# Mutating a minibinder against a DUF4259 protein

The target is a DUF4259 domain-containing protein. Its binding site spans an acidic stretch, strands bearing aromatic side chains, and a basic patch beside a methionine.

Target sequence: MSEREWQALTQSEEAFMVNSYEIDILAGVWGDLDDADQSRPVKELAGILLTLIDRGWIEVRRVAPWTSPSGEEGFQLGELVPRDQLRAVLEDASNWEYPHDNWIGAVTLAETEAGKEITRRSPEEMAE

The binder has 73 residues and meets this site with two helices, their connecting loop and a C-terminal tail.

Starting sequence: MAERLYKVYFIKTRIFKFLRFLLRIARKNKKRKGKRSPLEEAILDRIRDFNQIIDDFVEKYFPDFKNPPYPKR

Modelled complex:
Amino acid sequence: MSEREWQALTQSEEAFMVNSYEIDILAGVWGDLDDADQSRPVKELAGILLTLIDRGWIEVRRVAPWTSPSGEEGFQLGELVPRDQLRAVLEDASNWEYPHDNWIGAVTLAETEAGKEITRRSPEEMAE
Amino acid sequence: MAERLYKVYFIKTRIFKFLRFLLRIARKNKKRKGKRSPLEEAILDRIRDFNQIIDDFVEKYFPDFKNPPYPKR
């Protein structure tokens, strides 16, 4: 079941699914796409991503700050972008550009448990 | 404990970026478009397995952390 869904992903869908595993803002996700995907209009990329979100495989969040006990600064996943705002957020080209100063509040992908079921291999497959 | 998890994710993100870099090279060098080449499939399987290994490690040793920290950049 999950391997069938993995094999059915288009290259663009695969890129979004794989890049949802870690915090990488939309600009970074875009930068990891191949030339064909980078030539797509933002509206088209947003539409592909919304399909994956509607399947429940990806969610969209804002980047939040994190600080270690020793004072090192990092990031964590923050607030969920509500469904009724998603199209406008993802179709806004400025959200696909690197921010000037820092990533706090930037738009990032986040993996759901259902999405993990698609992108991970079973213990049997890993052992092969 | 939080500091150790941060270091795990520091290493994870570097390995993940390297594997994504290899995938980009494999895609630029292939002659046929549409379907994944055997090289692409192998690299993707390593990404999928690596991600599972990290997930299992974190669940085993850091089960109380639900929102893992990531290094800057």

All structures and binding effects here are computed, and only experiments could confirm them.

## The two helices

Design 1 makes Tyr6Phe and Ile47Tyr in the starting sequence, the initial working design. Binder Tyr6, in helix 1, rests against target Trp66 and Glu72, while Ile47, in helix 2, grazes target Val18. The pair is predicted to impair binding greatly. No reliable bound arrangement emerges, so contacts cannot say why.

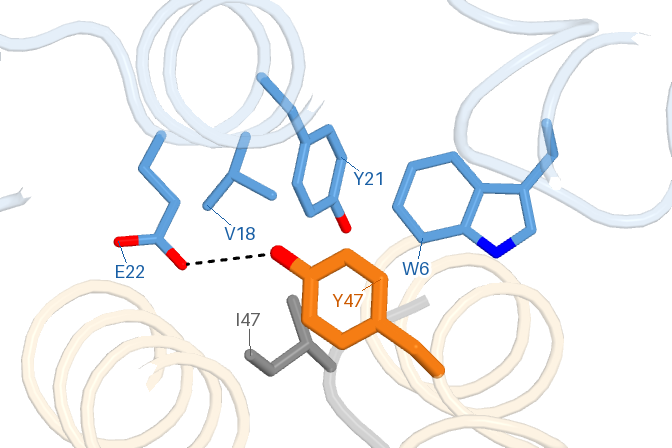
Ile47Tyr, with the old side chain gray, the new one orange, and target Trp6, Val18, Tyr21 and Glu22 blue. In every panel, a dashed line is a polar contact in that particular model; some don't hold up in repeat predictions, and the text doesn't count them.

Design 2 combines Lys17His, at a helix 1 position without stable target contact, and Ile47Trp, beside target Val18. Predicted binding is about unchanged, and neither mutation is kept. The indole reaches target Val18, Tyr21 and Thr119 and hydrogen-bonds to Glu22. Losses elsewhere, including binder Asp55's salt bridge to target Lys116, may offset this.

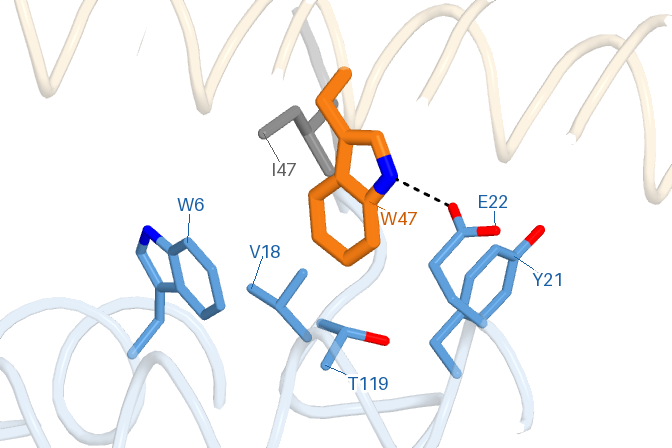
Ile47Trp with target Trp6, Val18, Tyr21, Glu22 and Thr119.

Design 3 pairs Tyr6Phe, against target Trp66 and Glu72, with Asp45Asn, whose helix 2 aspartate forms a salt bridge with target Arg121. It is predicted to improve binding and becomes the working design. Phe6 keeps both neighbours, suggesting the hydroxyl is dispensable, and Asn45 still touches Arg121 without the charge pair. Neither mutation can be credited alone, but suspicion in design 1 now falls on binder Tyr47.

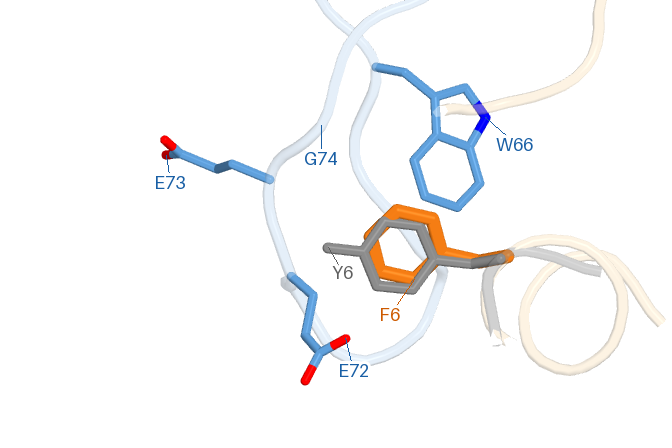
Tyr6Phe with target Trp66, Glu72, Glu73 and Gly74.

Design 4 introduces Arg24His and Glu41Leu. Helix 1's Arg24 hydrogen-bonds to the target Gly31 backbone; helix 2's Glu41 bonds to target Gln7, near the like-charged Glu3. Together they are predicted to impair binding and are dropped. Neither replacement holds a target contact, so the lost hydrogen bonds probably outweigh any relief from repulsion.

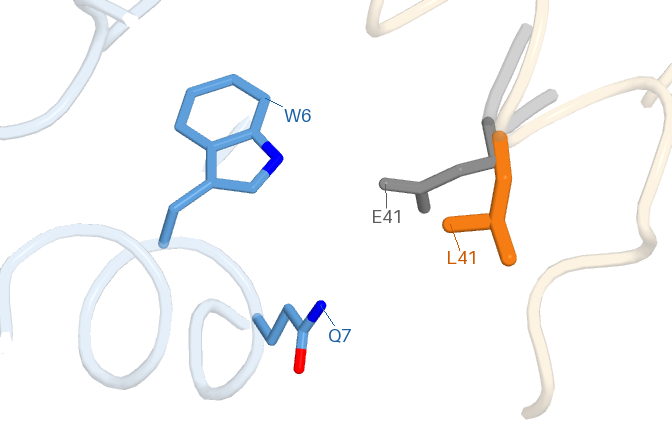
Glu41Leu with target Trp6 and Gln7.

## The tail and the basic patch

Design 5 carries Asp56Tyr, at a helix 2 position with no lasting contact, and Asn67His in the tail. Binder Asn67 hydrogen-bonds to target Gln76 and the Leu77 backbone. The prediction is impaired binding, and the working design stands. Tyr56 finds no partner, and His67 touches Leu77 but makes neither bond. The ring may be unable to reproduce the amide's geometry.

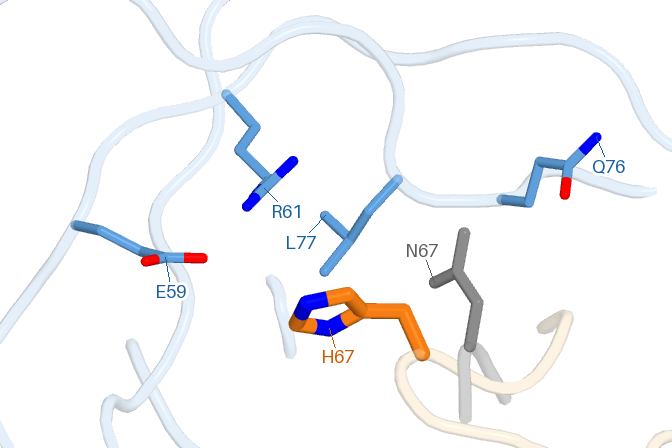
Asn67His with target Glu59, Arg61, Gln76 and Leu77.

In design 6 the mutations are Asp49Tyr and Lys72Leu. Helix 2's Asp49 pairs with target Arg121 and touches Met126; the tail's Lys72 pairs with target Glu73 and touches Phe75. This is predicted to impair binding severely and is not kept. Tyr49 lies against target Ser122, Pro123 and Met126, and Leu72 retains the lysine's neighbours. Both salt bridges disappear, a likely cost that cannot be apportioned between them.

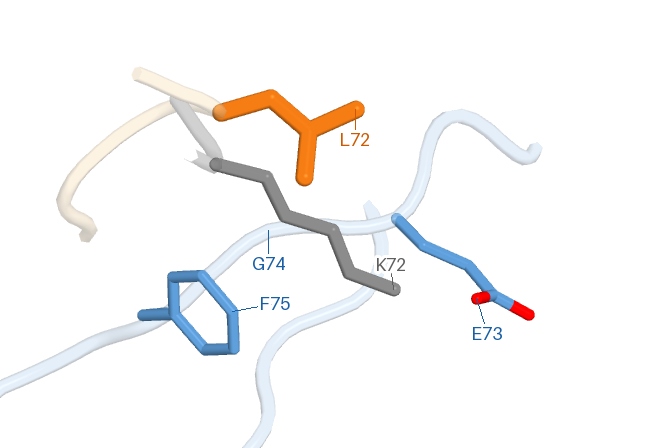
Lys72Leu with target Glu73, Gly74 and Phe75.

Design 7 is Gln52Phe alone. This helix 2 glutamine sits against target Arg120 and Met126 and hydrogen-bonds to the Arg121 backbone. The mutation is predicted to impair binding greatly, so glutamine stays. Phenylalanine preserves the packing but cannot make the bond, suggesting that the site needs a polar tip or lacks room for a ring.

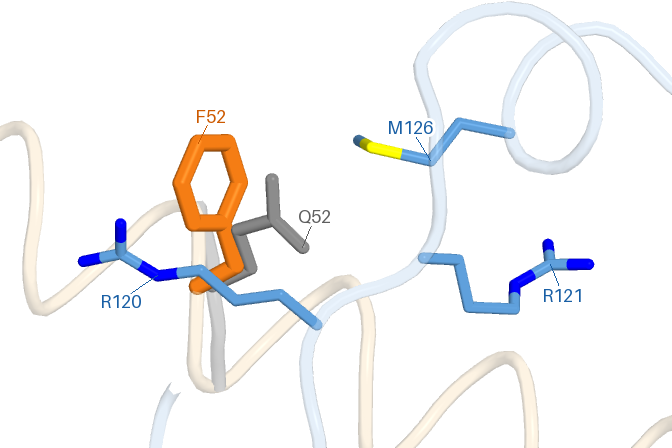
Gln52Phe with target Arg120, Arg121 and Met126.

Design 8, Ile53Leu, changes the next binder residue, which touches target Met126. It is predicted to impair binding and is set aside. Leucine loses hold of the methionine. With size and hydrophobicity so similar, the position of the side chain's branch probably matters.

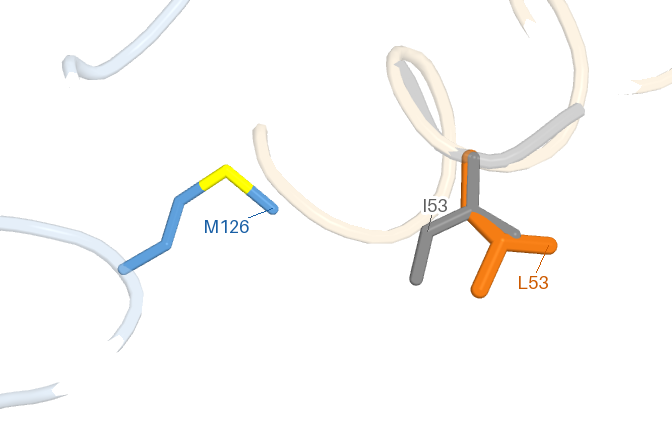
Ile53Leu with target Met126.

Design 9 makes Asn45Glu where helix 2 leans on target Arg121. A large impairment of binding is predicted, and asparagine remains. Despite its complementary charge, glutamate forms no stable contact. Both aspartate and asparagine touch Arg121, so the extra methylene may place the end group poorly.

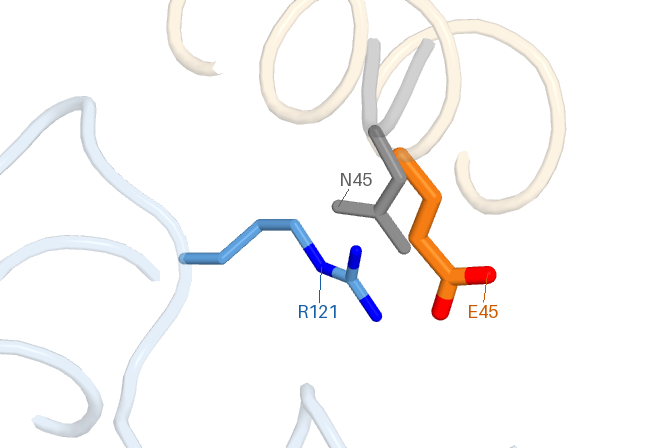
Asn45Glu with target Arg121.

## Helix 1 and the acidic stretch

Design 10 is Arg27Lys. The binder arginine lies against target Gln11 and forms a salt bridge with Glu14. Lysine is predicted to improve binding and joins the working design. It keeps the bridge and releases Gln11, while binder Asn51 gains a hydrogen bond to target Glu111. A slimmer cation may let the helices settle better, though the local contacts show no clear gain.

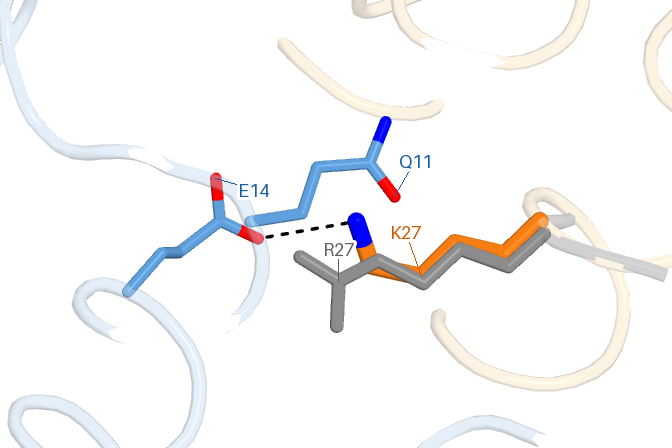
Arg27Lys with target Gln11 and Glu14.

Design 11 combines Arg20Lys with Arg46Leu. Binder Arg20 touches target Val18, bonds to Asn19 and forms salt bridges with Glu22, Asp24 and Asp32; helix 2's Arg46 lies near target Arg121. The combination is predicted to impair binding sharply and is discarded. Lys20 keeps its predecessor's partners except Asp24, and Leu46 has none. Lysine may span the acidic cluster less well, but this design cannot separate the two mutations.

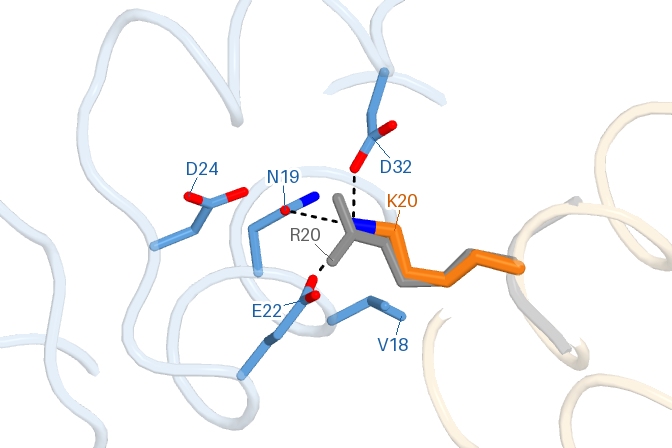
Arg20Lys with target Val18, Asn19, Glu22, Asp24 and Asp32.

## Loops and interface edges

Design 12 places Pro68Ala in the tail, where proline only brushes target Phe75 and Gln76. It is predicted to impair binding, so proline is retained. Alanine brushes the same residues, but neighbouring binder Asn67 loses its packing and backbone hydrogen bond with target Leu77. Proline's rigidity probably holds the tail in position.

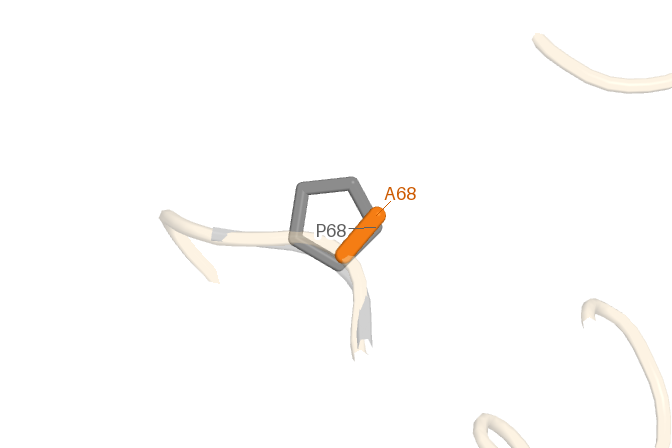
Pro68Ala, with no target residue near enough to draw.

Design 13, Lys30Arg, alters a residue of the binder's connecting loop that skims target Gln11. Binding is predicted to stay about level, and the mutation is not adopted. Arginine hydrogen-bonds to Gln11 while binder Thr13 loses its bond to target Glu22, possibly an even trade.

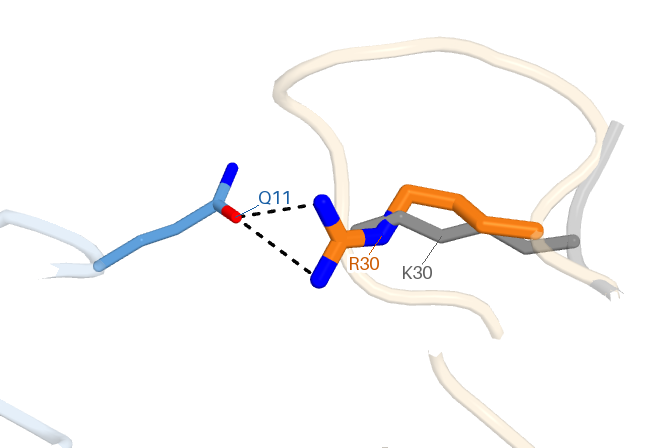
Lys30Arg with target Gln11.

Design 14 puts Ala42Glu at a helix 2 position without a regular target partner. No appreciable change in binding is predicted, and alanine stays. Glutamate also finds no partner, which likely explains the tolerance.

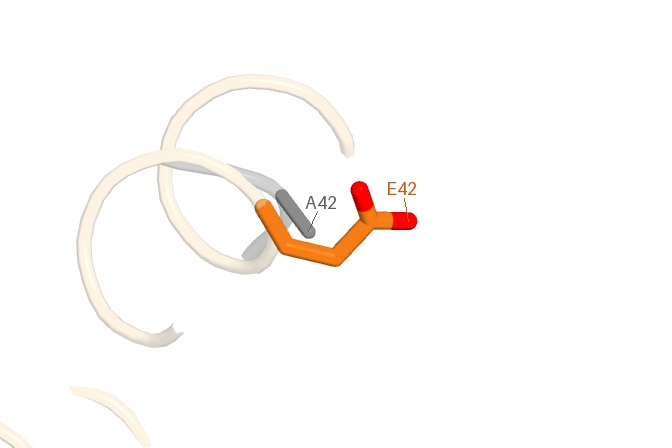
Ala42Glu, with no target residue within drawing range.

Design 15 makes Arg46Leu by itself, replacing the binder charge close to target Arg121. It is predicted to impair binding greatly and is rejected. Leucine removes the apparent repulsion and makes no lasting contact, so this mutation could suffice to account for design 11. Local contacts do not explain the penalty, although distant changes, such as binder Thr13 losing target Glu22, suggest a shift in how the binder sits.

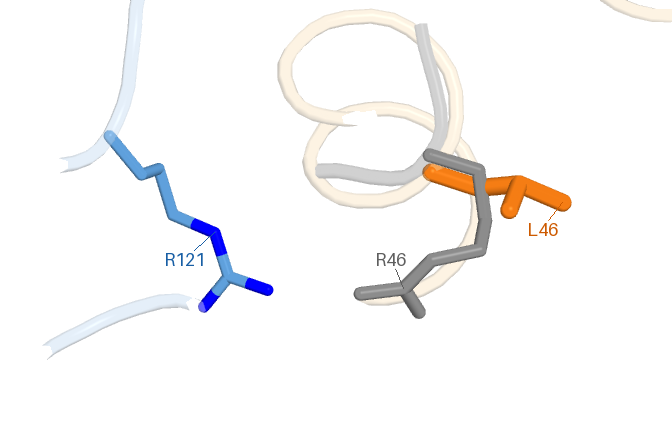
Arg46Leu with target Arg121.

Design 16 is Glu3Gln, early in helix 1. The binder glutamate hydrogen-bonds to target Ser68 and Ser70, touches Pro69 and sits near the like-charged Glu72. Predicted binding is essentially unchanged, and the working design stands. Glutamine keeps both serine bonds and adds one to Glu72, perhaps offset by losing the Pro69 contact and binder Arg24's bond to target Gly31.

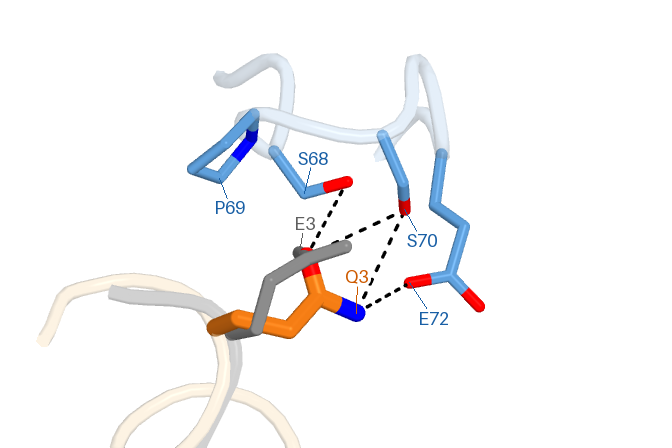
Glu3Gln with target Ser68, Pro69, Ser70 and Glu72.

## The whole interface

The best design carries Tyr6Phe, Arg27Lys and Asp45Asn. It has a confidently modelled interface and is predicted to bind far better than the starting design.

Final sequence: MAERLFKVYFIKTRIFKFLRFLLRIAKKNKKRKGKRSPLEEAILNRIRDFNQIIDDFVEKYFPDFKNPPYPKR

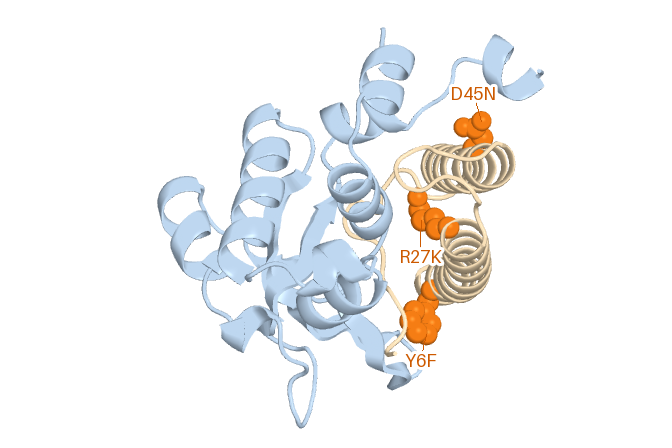
The final complex, with the target pale blue, the binder pale orange and the mutated side chains as orange spheres.

On helix 1, the predictions favor positive charges facing the target's acids: Arg20 at Glu22, Asp24 and Asp32, Arg24 at Asp32, and lysine over arginine at binder position 27, opposite target Glu14. Binder Phe6 and Phe16 supply aromatic packing against target Trp66 and Tyr21, respectively.

On helix 2, they favor closely fitted side chains around target Arg121 and Met126: a short polar residue at 45, arginine at 46, glutamine at 52, isoleucine at 53 and probably aspartate at 49. Binder Arg36, Leu44 and Arg48 surround target Trp6, though no mutation tests them. In the tail, the favored pattern is Asn67 for hydrogen bonds, Pro68 for shape and Lys72 opposite target Glu73, with binder Tyr70 pairing backbones with target Phe75.

The predictions argue against trading hydrogen bonds or salt bridges for hydrophobic bulk, lengthening binder residue 45 to glutamate, or assuming that a nearby like charge is a defect. Added contacts at binder positions 3, 30 and 47 bring no clear predicted gain, so each new contact needs weighing against what is lost elsewhere.